Mutating an antibody Fv against a bacterial DUF1425 domain-containing protein

Target, a bacterial DUF1425 domain-containing protein: MARRWIMLMLTAVFLAACAGTAPNVLHVQAGPGGLSSKKEEINDRGLARRIAFGEVSIRPLDLGSSMEAQVVLQNTSSRDVVFEYRFIWYDAAGFELSTVTSWIPAGLSGKEARGFKSTAPGPNAVSFRCMVRNLRPLTDTGS

Starting Fv, with heavy chain (HC) and light chain (LC) each numbered sequentially: VH: QVQLVQSGAEVKKPGASVKVSCKAFGYTFTRYVIHWVRQAPGQGLEWVGWIYPYNGNTNYAQKFQGRVTMTRDTSISTAYMELSRLRSDDTAVYYCARSRGIFFDLDIWGQGTMVTVSS VL: DIQMTQSPSSVSASVGDRVTIACRASESISFFLNWYQQRPGKAPQLLIYAADDLRSGVPSRFSGSGSGTDFTLTINSLQPEDFATYYCQQGKNGIATFGGGTKLEIK

In silico complex, binder last:
């Protein structure tokens, strides 16, 4: 009696359900004289149609031993929105310096542009990422 | 004037070690990462690793793990690369170059140090 | 590890031509890509950083484009001094990786 070995090929289908879209990121690098470069990484195109990254300002603090950054976020739609944002700071070798990485809830009225600020956590910070995610409409505000 | 000035050419036998220096001028040495990049004759550029003079942290390409040591002396604004157990295929020009930030753009390069390994 | 592939490996062109050099990453590097020029016997020099930012002092005939995996260096109106080898380099995740280079020869 010859026993047939049936090799069952089990194809494991990993359903990578992305429950949310990765954040939109503004990458900012400071040079010796201020802003050196900024680059937008758009991972959520719907968010990008409603929240635009605007002007970036960097100013020295504490006689140049630290800095403050401001990123303007503009609601380009007529509807009030809510979202989450955060800043992550990095040293010259790209090591993350930020100790507080929680997402911060925020809102912008229709067509509102507002500056969002972050202070570098130490004197060796040279770049940051400003991240935005989870845009949703605010219910009718009736203002 | 911002520049990186490297030590002179070296001739070594297989199995020896070489230590190349890279002295920084015209900028704050601890604010930039120092990379080492080599180029064998007629070949392309090969990244060896970096050292961050601020804290002495290093990152080496996997190919060089266990054979390369990068150090710095912040009092004289100098970075060093030491390569041990030399082989003939380590013959190359060794460059130092600096970067500052997440893009790793190497904006200033040293003149290069020729290291020849021959029996 | 991220692999960087440059094409072509060499190109011949005439003064005044438009030359395009391609660089492909084995996985997305966003825009963490830099371009270098190396003249014979000299150290490399940074031309373009962050995919498309022109370094101060580099002639405007040089430009970069692309993001993700596919990047292009373009030289408009090629000049005799542009005879060199060109390298792309990715800088993502605290590692640098160079492409194989493109040798540009002037006819």
């Amino acid at each position: 009696m010859a026993r047939r070995w049936i090799m069952l090929m089990l194809t494991a289908v990993f359903l990578a359900a992305c429950a949310g879209t990765a954040p939109n990121v503004l990458h900012v690098q400071a040079g010796p004289g201020g802003l050196s470069s900024k680059k937008e990484e758009i991972n959520d195109r719907g968010l990008a149609r409603r929240i635009a990254f605007g002007e970036v300002s960097i100013r020295p603090l504490d006689l140049g031993s630290s800095m403050e950054a401001q990123v303007v976020l503009q609601n380009t739609s007529s509807r009030d929105v809510v979202f989450e944002y955060r800043f992550i700071w990095y040293d010259a070798a790209g090591f993350e310096l930020s100790t507080v990485t929680s997402w911060i809830p925020a809102g912008l009225s229709g067509k509102e542009a507002r500056g969002f600020k972050s202070t570098a956590p130490g004197p060796n910070a040279v770049s940051f990422r400003c991240m935005v995610r989870n845009l949703r409409p605010l219910t009718d505000t009736g203002s | 004037q911002v520049q990186l000035v490297q030590s002179g050419a070296e001739v070594k036998k297989p199995g020896a070690s070489v230590k190349v220096s890279c002295k920084a001028f015209g900028y704050t040495f601890t604010r930039y990462v120092i990379h080492w990049v080599r180029q064998a004759p007629g070949q392309g550029l090969e990244w060896v690793g970096w050292i961050y003079p601020y804290n002495g942290n290093t990152n080496y390409a996997q190919k060089f793990q266990g054979r390369v040591t990068m150090t710095r002396d912040t009092s004289i604004s100098t970075a060093y690369m030491e390569l041990s157990r030399l082989r003939s295929d380590d013959t190359a020009v060794y460059y130092c170059a600096r970067s500052r930030g997440i893009f790793f753009d190497l904006d200033i390069w040293g003149q290069g140090t020729m290291v020849t390994v021959s029996s | 590890d991220i692999q960087m592939t440059q094409s072509p490996s060499s190109v011949s062109a005439s003064v005044g031509d438009r030359v395009t050099i391609a660089c492909r990453a084995s996985e997305s590097i966003s825009f963490f890509l830099n371009w270098y020029q190396q003249r014979p016997g000299k150290a490399p020099q940074l031309l373009i950083y962050a995919a498309d930012d022109l370094r101060s002092g580099v002639p405007s005939r040089f430009s970069g484009s692309g993001s993700g995996t596919d990047f292009t260096l373009t030289i408009n109106s090629l000049q005799p001094e542009d005879f060199a080898t060109y390298y792309c380099q990715q800088g993502k995740n605290g590692i640098a990786t160079f492409g194989g280079g493109t040798k540009l020869e002037i006819k």

All structures and binding effects described here are computed predictions, and none has been measured at the bench.

Round 1 tries HC Ile102Glu + LC Gly94Met, which is expected to help binding. In CDR-H3, Ile102 rests against target Tyr90 and has a backbone hydrogen bond to target Gln29; the glutamate instead forms a salt bridge with target Arg129. In CDR-L3, Gly94 has no lasting contact, whereas methionine reaches target Ala93, Gly94 and Phe95. The charge pair and nonpolar packing may outweigh the contacts lost by HC Arg100 and Gly101, but neither mutation can be credited alone. The double mutant becomes the parent.

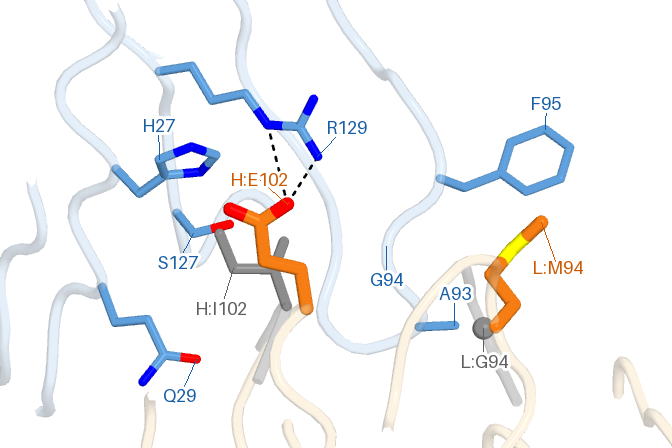
HC Ile102Glu + LC Gly94Met, with old side chains gray, new ones orange, and target residues, including Ala93, Phe95 and Arg129, blue. The close-ups each come from a single predicted structure, whose polar contacts are dashed; some don't hold up in repeat predictions, and the text doesn't count them.

In round 2, HC Val33Tyr is expected to hurt badly. The CDR-H1 valine sits against target Ala92 and Ala93, and the mutant cannot be placed reliably on the target. A large ring probably lacks room beside this loop. Valine stays.

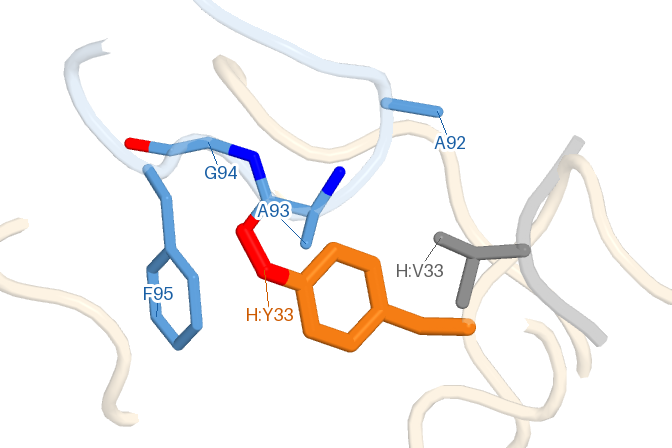
HC Val33Tyr beside target Ala92, Ala93, Gly94 and Phe95.

Round 3, HC Tyr54Thr, leaves predicted binding about level. The CDR-H2 tyrosine lies against target Asn124, which threonine only grazes, and LC Phe31 loses contact with target Glu41. The ring's packing seems dispensable, but the parent is unchanged.

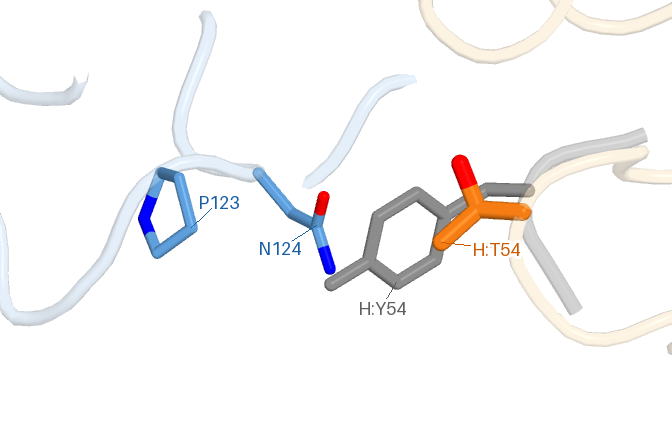
HC Tyr54Thr with target Pro123 and Asn124.

Round 4 combines HC Tyr54Leu + HC Phe104Leu and is expected to hurt. Leu54 still meets target Asn124, but in CDR-H3, Leu104 gives up the phenylalanine's contact with target Ala93. HC Arg100 picks up target Val126. The cost cannot be assigned to either mutation, and the pair is dropped.

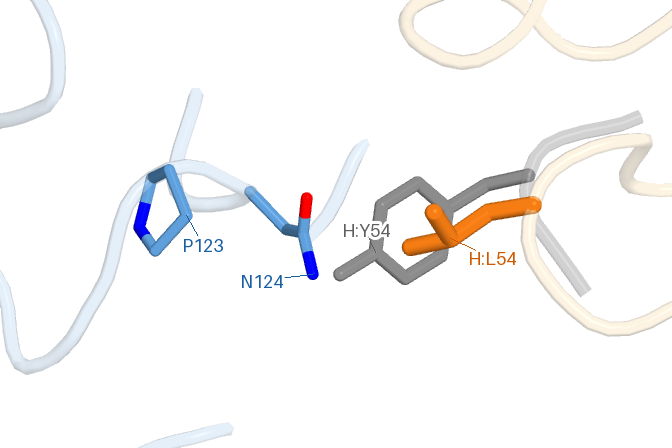
HC Tyr54Leu with target Pro123 and Asn124.

For round 5, HC Arg31Leu + LC Phe31Tyr is expected to hurt as well. In CDR-H1, leucine turns the arginine's glancing contacts into packing against target Asn124 and Val126. In CDR-L1, tyrosine keeps target Lys39 but loses Glu40 and Glu41. Despite gains elsewhere, HC Tyr52 and LC Met94 lose target Ala92 and Ala93, respectively, so the losses may dominate. Neither mutation is kept.

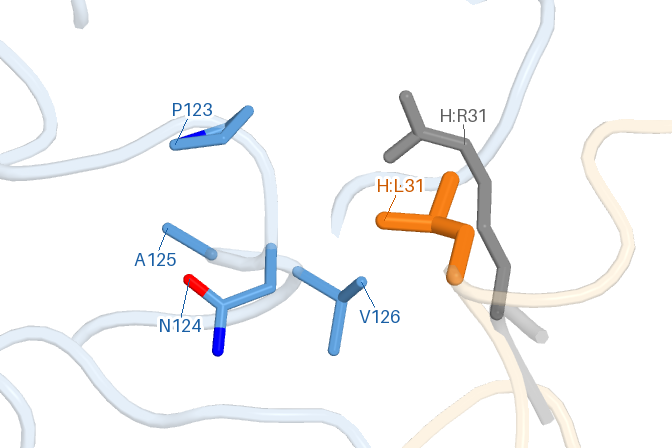
HC Arg31Leu beside target Pro123 through Val126.

Round 6 tests LC Ser30His, which is expected to make little difference. The CDR-L1 serine brushes target Glu41, and histidine settles against it. This extra contact apparently adds little, and serine remains.

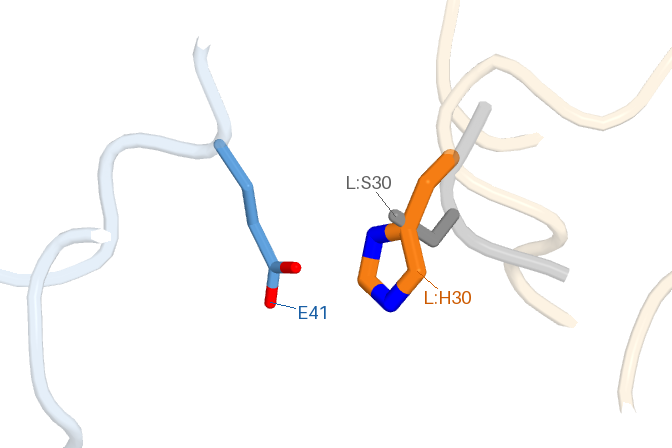
LC Ser30His with target Glu41.

HC Tyr54Asp, in round 7, is predicted to be roughly neutral. A hydrogen bond to target Asn124 replaces the ring's packing. CDR-H1 gains contacts with target Ala125 and Val126, while some to target Glu41, Ala92 and Ala93 disappear, perhaps an even trade. The parent stands.

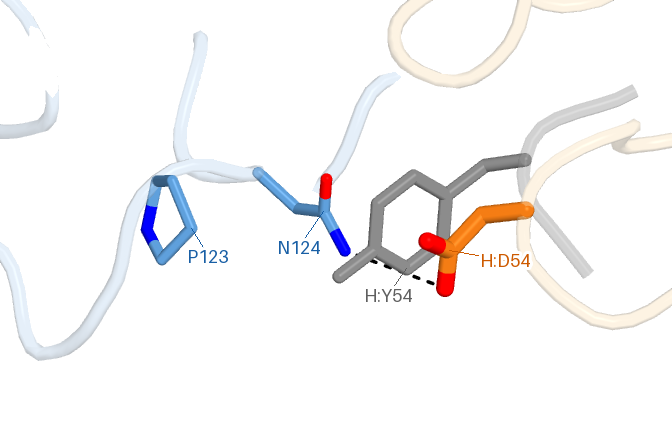
HC Tyr54Asp with target Pro123 and Asn124.

Round 8 introduces LC Asp53Gln, and it is expected to help. This CDR-L2 position exchanges its salt bridge to target Lys39 for packing, while LC Asp52 still pairs with that lysine. In CDR-H3, Gly101 and Glu102 gain backbone hydrogen bonds to target Gln29 and Ser127, respectively, though LC Met94 loses target Ala93. One carboxylate may be enough for the lysine, and removing the second may let CDR-H3 seat better. This becomes the parent.

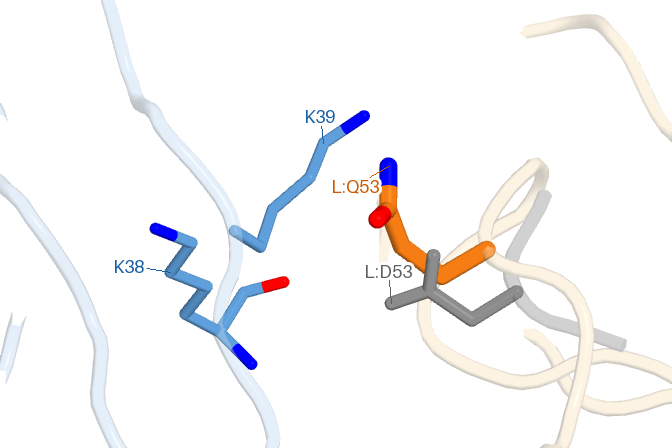
LC Asp53Gln with target Lys38 and Lys39.

In round 9, HC Arg100Glu is expected to hurt. The arginine hydrogen-bonds to target Ser37; glutamate bonds to target Ser36 and, through the backbone, Gln29. Both backbone bonds gained in round 8 vanish, suggesting that the charge reversal unsettles CDR-H3. Arginine is retained.

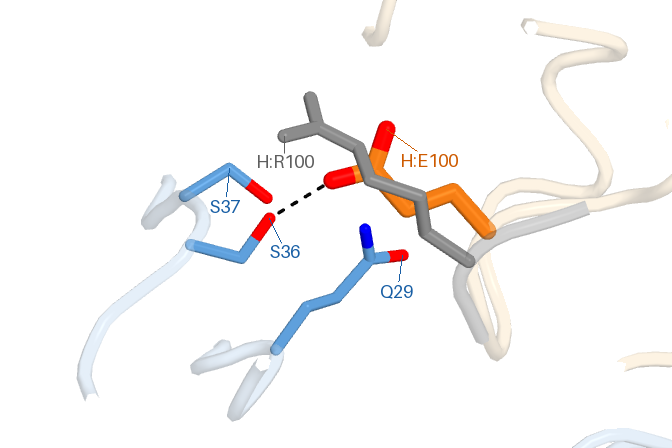
HC Arg100Glu with target Gln29, Ser36 and Ser37.

Round 10 makes LC Asp52Trp, which is expected to hurt severely. Tryptophan leans on target Lys39 but cannot replace the salt bridge. The lysine gains a backbone hydrogen bond with LC Ala50 and loses contact with HC Phe103. Removing its remaining acidic partner is a likely cause, possibly compounded by bulk. Aspartate stays.

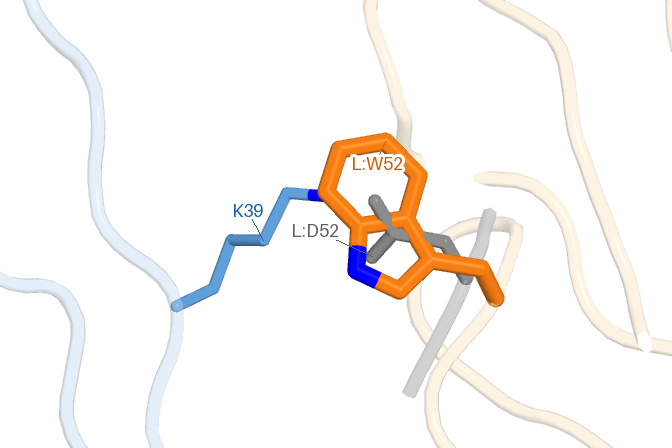
LC Asp52Trp with target Lys39.

With HC Gly101Asn, round 11 is expected to hurt binding. Asparagine touches target Gln29 without the glycine's backbone hydrogen bond. Next door, HC Glu102 gains a hydrogen bond to target Ser127 but loses those to His27 and Gln29. The loop may need glycine's small size or flexibility, and the mutation is discarded.

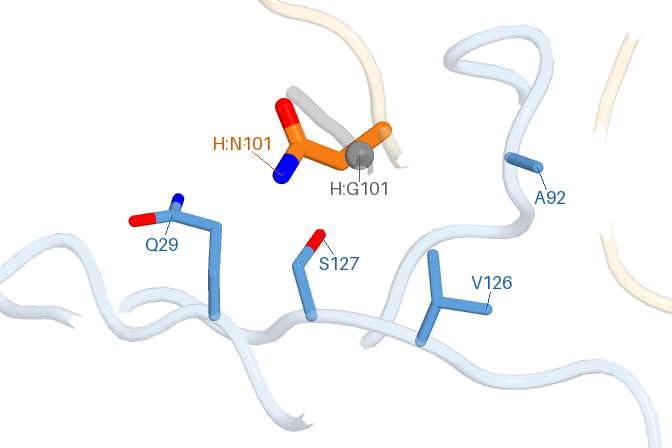
HC Gly101Asn with target Gln29, Ala92, Val126 and Ser127.

Round 12 tries HC Gly101Ile, which is expected to hurt greatly. No dependable complex emerges, so there are no new contacts to compare with glycine's bond to target Gln29. A branched side chain plausibly suits this spot even less than asparagine. Glycine remains.

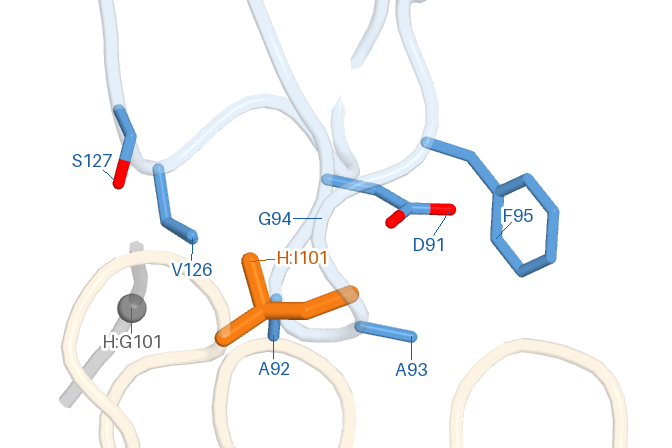
HC Gly101Ile laid onto the parent's pose, with target Asp91 through Phe95, Val126 and Ser127.

In round 13, HC Phe104Leu alone is expected to help. Leucine gives up target Ala93 and only skims Gln29, but HC Phe103 gains target Ser37 and Lys38, and LC Met94 regains target Ala93 while losing Phe95. LC Gln53 leaves target Lys39. The benefit seems indirect, with a smaller residue letting others settle. Round 4 had both HC Tyr54Leu and an earlier parent, and either could explain its different outcome. Leu104 is carried forward.

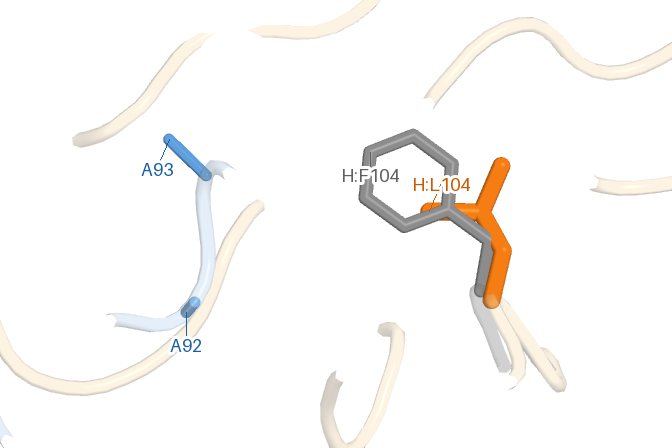
HC Phe104Leu with target Ala92 and Ala93.

Round 14 tests HC Arg31Ser, and it is expected to hurt. In this parent, arginine hydrogen-bonds to the backbone of target Ala125 and lies along Val126. Serine scarcely reaches target Ala92 and Val126, probably because it is too short, and a new contact between HC Tyr32 and target Pro32 does not appear to compensate. Arginine stays.

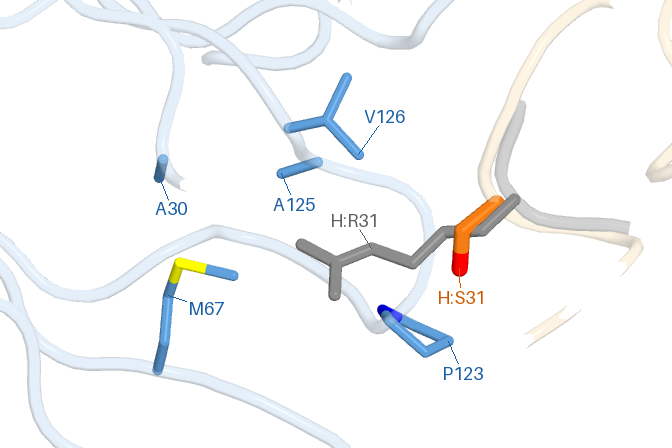
HC Arg31Ser with target residues including Pro123, Ala125 and Val126.

The best design is that of round 13, HC Ile102Glu + HC Phe104Leu + LC Asp53Gln + LC Gly94Met. Its interface is modelled with confidence, and it is predicted to bind far better than the start.

Final sequence: VH: QVQLVQSGAEVKKPGASVKVSCKAFGYTFTRYVIHWVRQAPGQGLEWVGWIYPYNGNTNYAQKFQGRVTMTRDTSISTAYMELSRLRSDDTAVYYCARSRGEFLDLDIWGQGTMVTVSS VL: DIQMTQSPSSVSASVGDRVTIACRASESISFFLNWYQQRPGKAPQLLIYAADQLRSGVPSRFSGSGSGTDFTLTINSLQPEDFATYYCQQGKNMIATFGGGTKLEIK

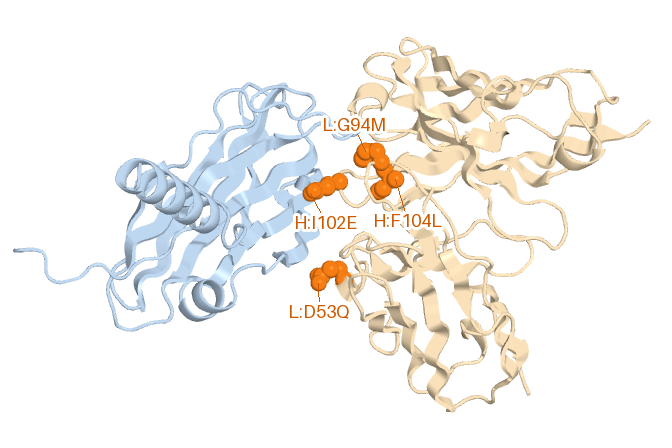
The whole final complex, with the target pale blue, the binder pale orange, and side chains that differ from the start as orange spheres.

Against this target, the predictions favor a CDR-H3 fitted closely to the strands. That means HC Arg100 bonding to target Ser37, glycine at HC 101 beside target Gln29, an acid at HC 102 reaching target His27 and Arg129, and HC Phe103 spanning target His27, Gln29 and Ser37 through Lys39. In this setting, leucine is preferred to phenylalanine at HC 104. Target Lys39 is best served by an acid at LC 52 with neutral glutamine at LC 53.

On the target's loops, the predictions favor compact HC Val33, aromatic HC Trp50 and Tyr52, and nonpolar LC Met94 around target Ala93, plus the long arginine at HC 31 for target Ala125 and Val126. HC 54 and LC 30 tolerate the single mutations tried, without gain. The changes to avoid are bulk at HC 33, a side chain at HC 101, charge reversal at HC 100, shortening HC 31, and replacing the acid at LC 52 with a large ring.